Target, a TonB C-terminal domain-containing protein from Helicobacteraceae: MGEEEQEFLEDNLRTIGAITQRYLKYPSIAGQLGQEGINAVEFYLHPNGDISDLRLIRSVGYTLLDKNSLKTIEVAYKDYPRPKTKTKIRIKVYYKIYGR

Starting antibody Fv: VH: EVQLQESGPSLVKPSQTLSLTCSVTGDSNGDDYWSWIRKFPGNKLEYMGYIAYDGSTGYHPSLKSRISITRDTSKNQHYLQLSSVTTEDTATYYCANFDNGYWGEGTLVTVSA VL: DIVLTQSPATLSVTPGDSVSLSCRASQSISVYLHWYQQKSHESPRLLIKYASTLESGIPSRFSGSGSGTDFTLSINSVETEDFGMYFCQQDETDLYTFGGGTKLEIK

The predicted pose of the binder on its target:
């Protein structure tokens, strides 16, 4: 990993996580079924703001939550900060039902 | 790459159960989110429901009392059953992998006395 | 159910014309709107995902715009292979619905 990539991650990974969480919607059926957990996704973020190679790298074990994480990235990425060079992003997505 | 093929009877009598099989071949990249869609005369599309790799299903509310989607992982097959059919269920039925944009070629099922 | 209303029902054009197809949702679906093309005797093909993202392999003359309830598919300089049916589809929920379609036909 180059110096520009490392600097971008240090400066922006929290922001990317926050933007991702802002777009996250709990799937209605998953919430009704009490499905919770953490999955992880990986993608490349390009200088022009596009993403490529989006994939699930760790499943939470529930299809509805795993697919929802991928869907969330497909919507949220347009608001991510843009790196100077193609940068690999790995983020965790948290699903927790509060008040239960 | 994924290939999907629908099979089953092309003619079903009213009040009977429509039963179709989707046979899946090829590499789905681990995505087992399988759907059934139908196209009525006049080109209207209706999403009927899905089955996912964890066995969970979701059904169109208007069909919920009559529809069942199941799978046999050892055969790499998914099944549609629609009970109590009427002539209004005449349509071309597709199975699909929506995330990869793959659809079967479709099979016309006619419901007629 | 989220109802998607497409207009016009039929659009007759000459190759080289530019056109816009409308899809209106009965409630906000944010950007969770996708466009499909279905040619005669073929299965539907995904063109645009999430309102404006062009699917890989789709010609750049296709573009999408909109959010909330009003969405547009635009085709700049229609080619002869573009004639057929166009459907919008939403996945704001996991139980998808489709619009009624717009037929694009040669004038």
């Amino acid at each position: 990993m180059g110096e520009e990539e490392q600097e971008f991650l240090e400066d922006n990974l929290r922001t990317i996580g926050a933007i991702t969480q802002r777009y996250l919607k709990y799937p209605s059926i998953a919430g009704q079924l009490g499905q919770e957990g953490i999955n992880a996704v990986e993608f490349y973020l390009h200088p022009n703001g596009d993403i490529s190679d989006l994939r699930l790298i760790r499943s939470v074990g529930y299809t509805l939550l795993d697919k929802n994480s991928l869907k969330t990235i497909e919507v949220a990425y347009k608001d991510y900060p843009r790196p100077k060079t193609k940068t690999k992003i790995r983020i965790k997505v948290y699903y927790k039902i509060y008040g239960r | 790459e994924v290939q999907l093929q629908e099979s089953g009877p092309s003619l079903v009598k009213p009040s009977q159960t429509l039963s179709l099989t989707c046979s899946v071949t090829g590499d789905s990249n681990g995505d087992d989110y399988w759907s059934w869609i139908r196209k009525f005369p006049g080109n209207k599309l209706e999403y009927m429901g899905y089955i996912a790799y964890d066995g969970s299903t979701g059904y169109h509310p208007s069909l919920k009392s009559r529809i069942s989607i199941t799978r046999d992982t050892s055969k790499n097959q998914h099944y549609l059953q629609l009970s109590s059919v009427t002539t209004e269920d005449t349509a071309t039925y597709y199975c699909a992998n929506f995330d990869n944009g793959y659809w079967g070629e479709g099979t016309l099922v006619t419901v007629s006395a | 159910d989220i109802v998607l209303t497409q207009s016009p029902a039929t659009l007759s054009v000459t190759p080289g014309d530019s056109v816009s197809l409308s899809c209106r949702a009965s409630q906000s679906i944010s950007v969770y709107l996708h466009w499909y093309q279905q040619k005669s005797h073929e299965s539907p093909r995904l063109l645009i995902k999430y309102a404006s993202t062009l699917e890989s392999g789709i010609p750049s003359r296709f573009s999408g715009s909109g959010s909330g309830t009003d969405f547009t598919l635009s085709i700049n300089s229609v080619e002869t292979e573009d004639f057929g049916m166009y459907f919008c589809q939403q996945d704001e929920t996991d139980l998808y619905t489709f619009g009624g379609g717009t037929k694009l036909e040669i004038k």

The site was a largely helical, lysine-rich surface with adjoining loops. The heavy chain met target S59, T63, D66 and K67, while the light chain covered target K25, K71, E74, V75 and K78.

Structures and effects on binding all came from computation, not experiment. Numbering runs sequentially along each chain, rather than by an antibody scheme. Each step was compared with the parent sequence, the best design up to that point.

## Step 1

Heavy-chain D54N + light-chain Y32N was predicted to bind more weakly than the parent sequence. The aspartate, in CDR-H2, had hydrogen-bonded to the backbone of target T63, and the tyrosine, in CDR-L1, had packed against target K71 and V75. The variant could not be placed confidently, so losing either the charge or the ring might have been responsible.

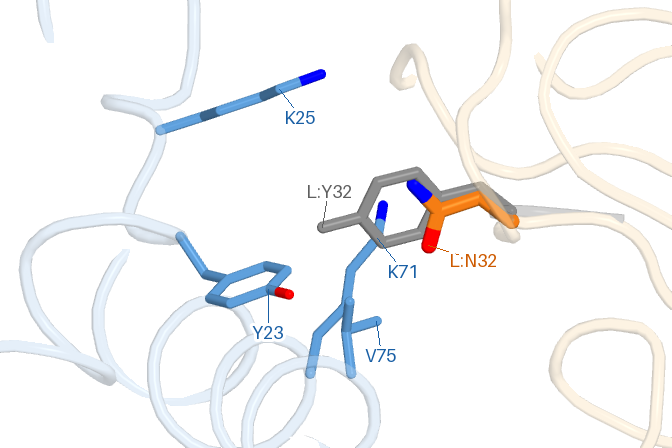
Light-chain Y32N overlaid on the parent's pose near target K25, K71 and V75, with the old side chain gray, the new one orange and target residues blue. The close-ups each come from a single predicted structure, whose polar contacts are dashed; the text follows the consensus of the predictions, so the two can differ.

## Step 2

With heavy-chain Y53S + light-chain T53K, predicted affinity fell. The CDR-H2 tyrosine had hydrogen-bonded to target S59 and D66 and rested on T63; the CDR-L2 threonine had only grazed target Y77 and K78. No reliable pose emerged. Serine may have been too short, or the added lysine unwelcome beside target K78.

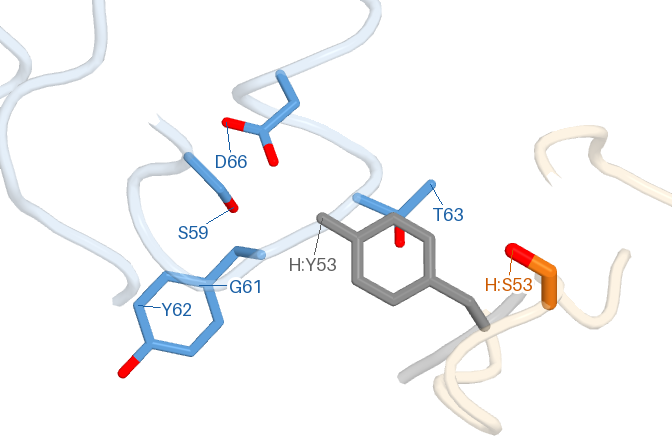
Heavy-chain Y53S beside target S59, T63 and D66.

## Step 3

The modelled affinity of heavy-chain Y53D + heavy-chain F98I + light-chain D94E rose far above the parent's. In CDR-L3, the aspartate had scarcely reached target P27 and L64, whereas glutamate packed against target P27, I29 and L64 and hydrogen-bonded to the S28 backbone. Its extra methylene plausibly supplied the reach.

Heavy-chain D53 gave up the tyrosine's hydrogen bonds, but heavy-chain D31 now packed against and hydrogen-bonded to target T63, despite lying near the like charge of D66. Heavy-chain position 98 made no steady contact before or after. No substitution could be credited alone, and all three were carried forward.

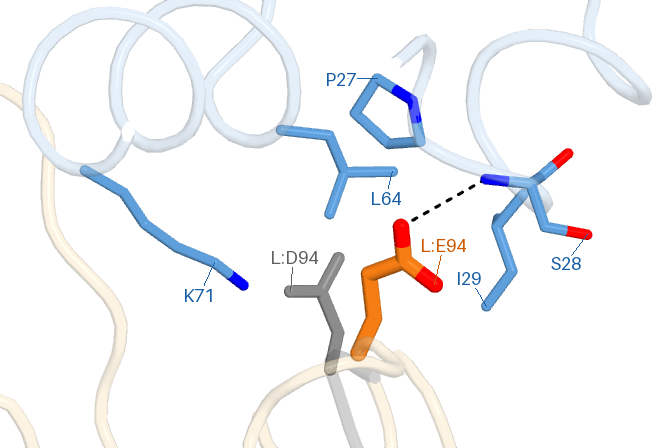
Light-chain D94E beside target P27, S28, I29 and L64.

## Step 4

Light-chain Y32H was evaluated, and the prediction was strongly unfavorable. Tyrosine had lain against target K25, K71 and V75, and the histidine variant had no dependable pose. A smaller, more polar ring probably covered the valine and the lysines' hydrocarbon stems less well. The parent sequence stayed.

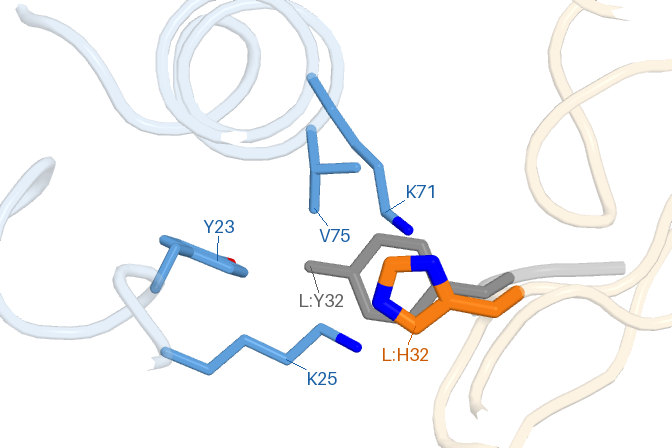
Light-chain Y32H overlaid on the parent's pose near target K25, K71 and V75.

## Step 5

Heavy-chain Y33A + light-chain I29V was computed to stabilize the complex. The CDR-H1 tyrosine had packed against target T63, L64 and K67; alanine touched only K67. Heavy-chain D32 lost its salt bridge and packing with that lysine, and heavy-chain D99 its packing. Light-chain position 29, in CDR-L1, had no steady contact either way. These losses did not explain the gain, but both substitutions were kept.

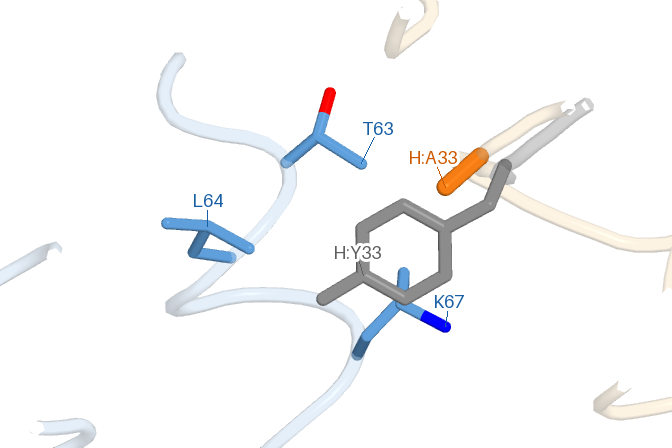
Heavy-chain Y33A beside target T63, L64 and K67.

## Step 6

Light-chain E92Y brought a large gain in predicted affinity. This CDR-L3 position kept its backbone hydrogen bond to target K25 but exchanged a salt bridge for packing against that lysine. An exposed salt bridge competes with water, so a ring along the lysine's stem may have been worth more.

Contacts around target K71 also shifted. Heavy-chain D99 gained a salt bridge and packing, light-chain D91 traded a backbone hydrogen bond for packing, and light-chain Y32 lost its contact there. The variant became the parent sequence.

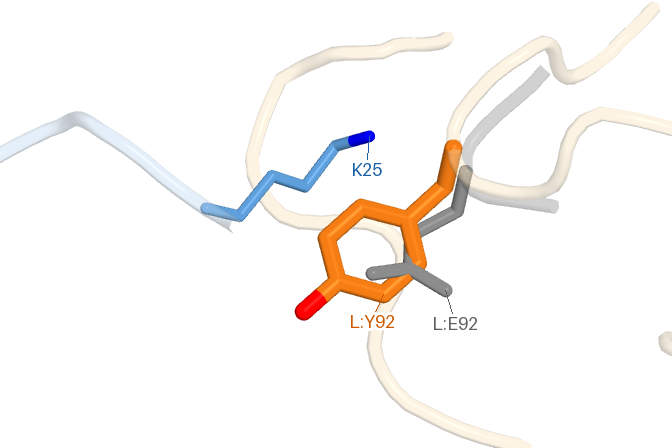
Light-chain E92Y beside target K25.

## Step 7

Light-chain Y92R + light-chain E94D was predicted to bind far more weakly, and its pose was uncertain. Arginine put a positive charge where tyrosine had lain on target K25. Aspartate shortened a side chain that by now hydrogen-bonded to the backbone of target S28 and I29. Either could have hurt.

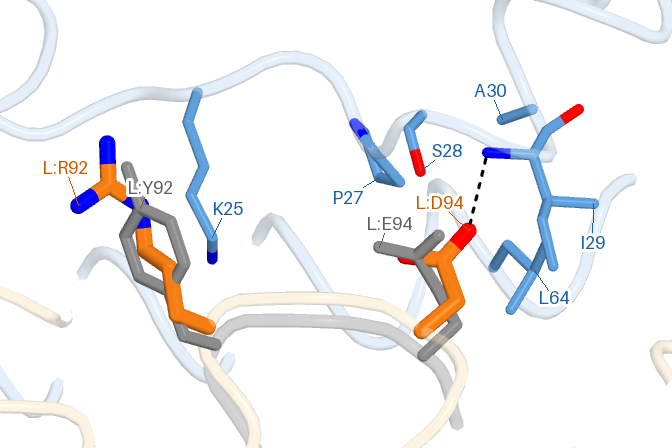
Light-chain Y92R and E94D beside target K25, P27, S28, I29 and L64.

## Step 8

With light-chain Y32V, modelled affinity fell sharply. Valine packed against target K71 instead of spanning K25 and V75. Light-chain D91 regained its backbone hydrogen bond to target K71, but heavy-chain D99 lost hold of that lysine and heavy-chain D54 left target Y62. Together with histidine, this suggested that the position needed a large ring, with hydrophobicity alone insufficient.

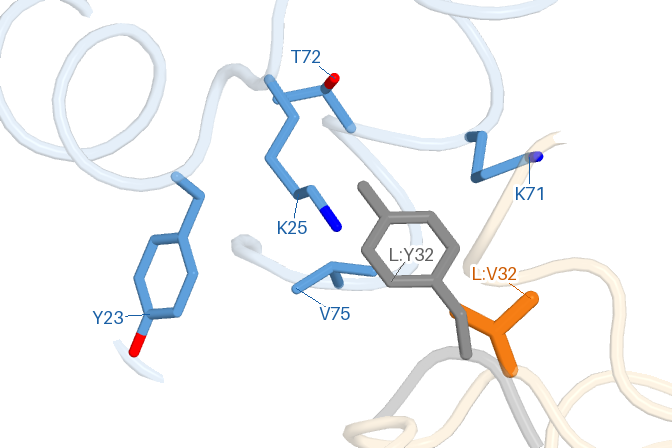
Light-chain Y32V beside target K25, K71 and V75.

## Step 9

The computed affinity of light-chain Y32A + light-chain Y50H + light-chain L95Y sank far below the parent's. Alanine removed the ring on target K25 and V75, histidine replaced the CDR-L2 tyrosine on target K71, E74 and V75, and tyrosine enlarged a CDR-L3 leucine touching target I29. No trustworthy pose resulted, and the effects could not be separated.

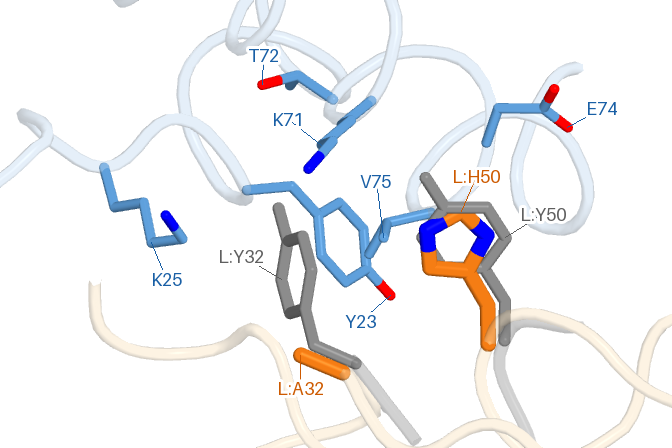
Light-chain Y50H and Y32A overlaid on the parent's pose near target K25, K71, E74 and V75.

## Step 10

For light-chain V31H + light-chain Y92E, the prediction was unfavorable. Histidine, in CDR-L1, still touched target V75. Glutamate kept the backbone hydrogen bond and packing with target K25 without recovering its original salt bridge. Light-chain Y32 regained target K71, but heavy-chain D99 and light-chain Y50 stopped packing there, and light-chain K49 lost its salt bridge to target E74. The result fitted step 6, although histidine may have contributed.

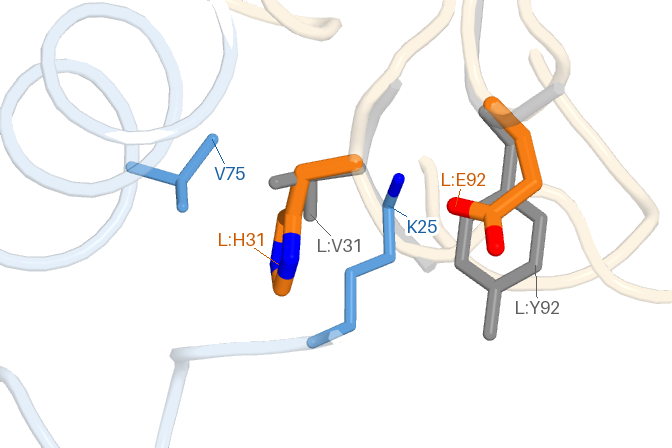
Light-chain Y92E and V31H beside target K25 and V75.

## Step 11

Heavy-chain D54N + light-chain D91K was predicted to destabilize the complex severely, leaving no credible pose. Heavy-chain D54 had packed against target Y62 and T63 and hydrogen-bonded to the latter. Light-chain D91, in CDR-L3, had formed a salt bridge with target K71, so lysine probably turned attraction into repulsion, though neither substitution was tested alone.

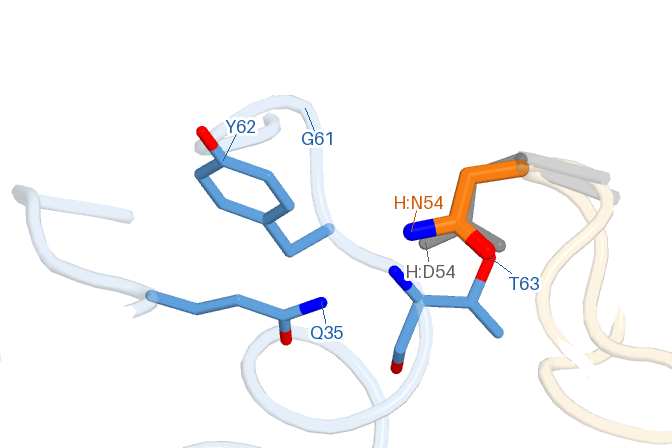
Heavy-chain D54N overlaid on the parent's pose near target G61, Y62 and T63.

## Step 12

Light-chain Y92R alone caused a large loss of predicted affinity. The tyrosine's packing on target K25 gave way to an unresolved pose, plausibly because arginine both removed the ring and faced a like charge. This substitution could therefore account for step 7, leaving the cost of light-chain E94D unknown.

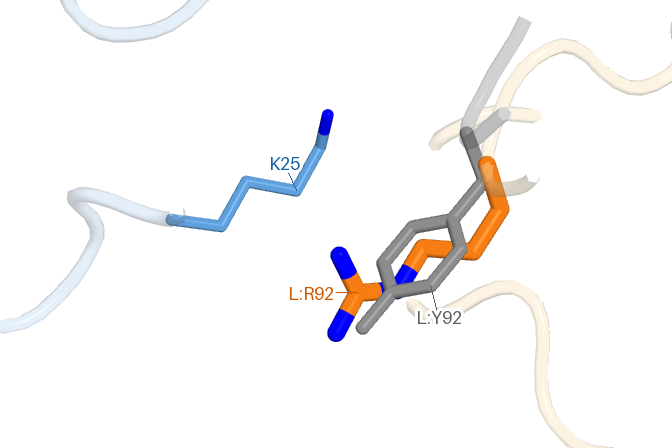
Light-chain Y92R overlaid on the parent's pose near target K25.

## Step 13

Heavy-chain D31M + light-chain Y32F + light-chain L95K was predicted to bind much more weakly, with no settled pose. Methionine in CDR-H1 removed a like charge near target D66, but also the carboxylate that could hydrogen-bond to target T63. Phenylalanine kept the ring without its hydroxyl, and lysine brought charge to hydrophobic target I29. Whether phenylalanine alone would serve remained open.

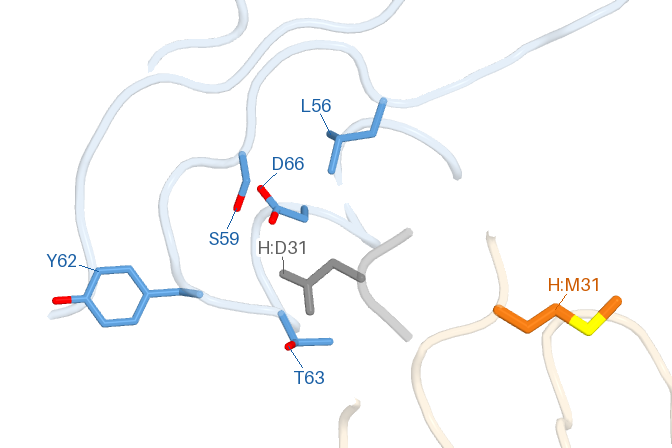
Heavy-chain D31M overlaid on the parent's pose near target T63 and D66.

## Step 14

With heavy-chain D54M + light-chain Y92E, computed affinity dropped steeply and the variant could not be placed reliably. Methionine could not reproduce aspartate's hydrogen bond to the target T63 backbone, and glutamate again removed the ring from target K25. Both losses may have mattered.

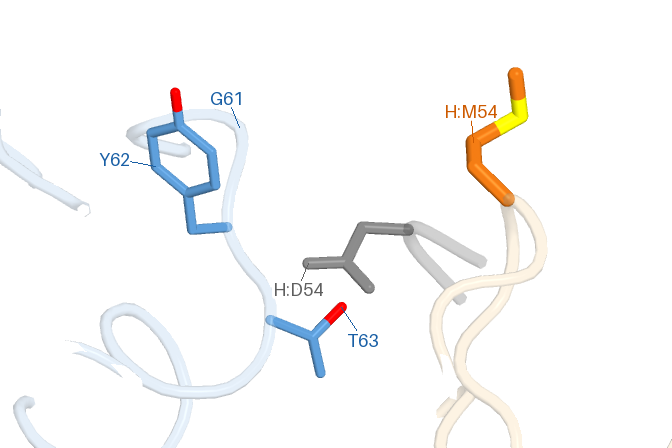
Heavy-chain D54M overlaid on the parent's pose near target G61, Y62 and T63.

## Step 15

The predicted affinity of heavy-chain A33S + light-chain Y92K + light-chain E94D sank far below the parent's. Serine added polarity where alanine had touched target K67, lysine faced target K25, and aspartate had less reach toward target S28 and I29. The pose was uncertain, but the arginine result made lysine a reasonable suspect.

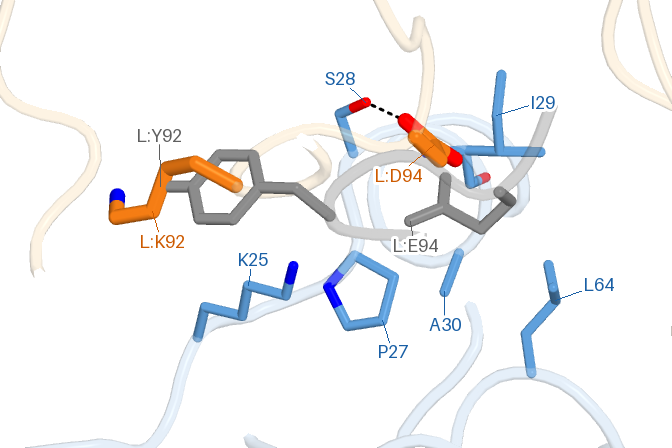
Light-chain Y92K and E94D beside target K25, P27, S28, I29 and L64.

## Step 16

Light-chain V31A + light-chain Y50L + light-chain Y92F was computed to be strongly unfavorable and gave no convincing pose. Alanine offered less surface to target V75, leucine replaced the flat ring on target K71, E74 and V75, and phenylalanine lacked the hydroxyl of the tyrosine on target K25. Their individual costs were unknown.

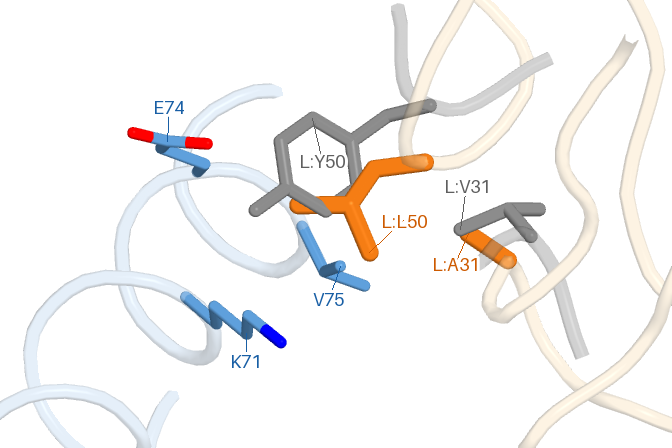
Light-chain Y50L and V31A beside target K71, E74 and V75.

## Step 17

Light-chain Y50D was predicted to destabilize the complex greatly, and no firm pose remained. Although target K71 might have welcomed an acid, the tyrosine had also covered target E74 and V75. Aspartate probably lost that packing while bringing a like charge near the glutamate.

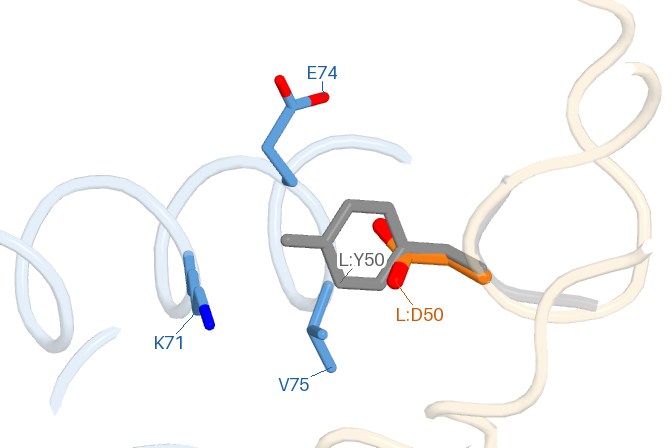
Light-chain Y50D overlaid on the parent's pose near target K71, E74 and V75.

## Step 18

Heavy-chain D54I + light-chain Y50E led to a large loss of modelled affinity, again without a reliable pose. Isoleucine had no side-chain group to hydrogen-bond with the target T63 backbone, and glutamate put another acid in place of the ring beside target E74. Neither effect was isolated.

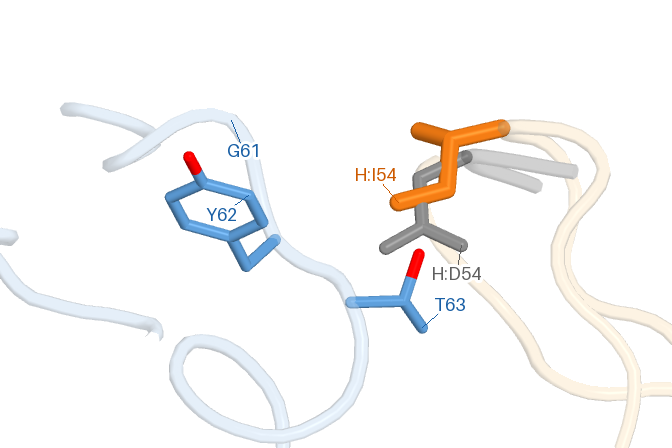
Heavy-chain D54I overlaid on the parent's pose near target G61, Y62 and T63.

## The resulting design

The best design came from step 6 and carried heavy-chain Y33A + Y53D + F98I and light-chain I29V + E92Y + D94E. It was predicted to bind far better than the starting antibody, with a confidently modelled interface.

Final sequence: VH: EVQLQESGPSLVKPSQTLSLTCSVTGDSNGDDAWSWIRKFPGNKLEYMGYIADDGSTGYHPSLKSRISITRDTSKNQHYLQLSSVTTEDTATYYCANIDNGYWGEGTLVTVSA VL: DIVLTQSPATLSVTPGDSVSLSCRASQSVSVYLHWYQQKSHESPRLLIKYASTLESGIPSRFSGSGSGTDFTLSINSVETEDFGMYFCQQDYTELYTFGGGTKLEIK

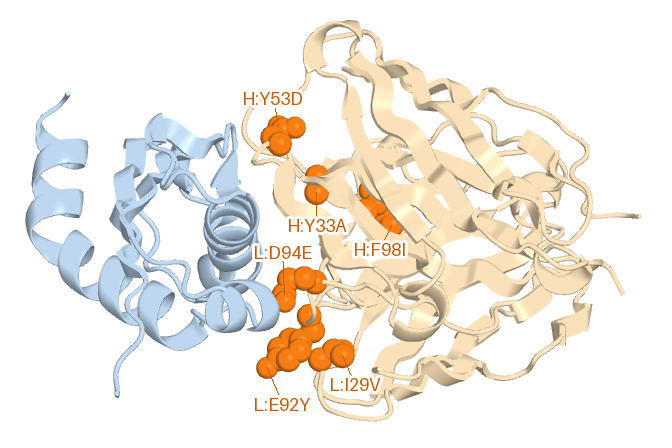
The final complex, with the target pale blue, the binder pale orange and side chains that differ from the start as orange spheres.

## What the target wants

The predictions most clearly favored tyrosines at light-chain positions 32, 50 and 92, covering target V75, E74 and the lysines K25 and K71. Each position was tested by single substitution. At light-chain position 92, the ring outperformed even a salt bridge.

The favored design also placed acids at heavy-chain D99 and light-chain D91 to pair with target K71, the former reaching K67 too. Light-chain E94 met the backbone of target S28 and I29, with light-chain L95 packing alongside, while heavy-chain D31 and D54 hydrogen-bonded to target T63. Support for these residues came from contacts and combined substitutions, so it was less direct. At the edge, light-chain K49 paired with target E74, and light-chain S52 and T53 hydrogen-bonded to target K78. Large rings were dispensable at heavy-chain positions 33 and 53 in the combinations retained.

The predictions argued against shrinking light-chain Y32, putting an acid at light-chain position 50, or facing the target's lysines with positive charge, most clearly at light-chain position 92. More tentatively, they favored leaving heavy-chain D54 in place.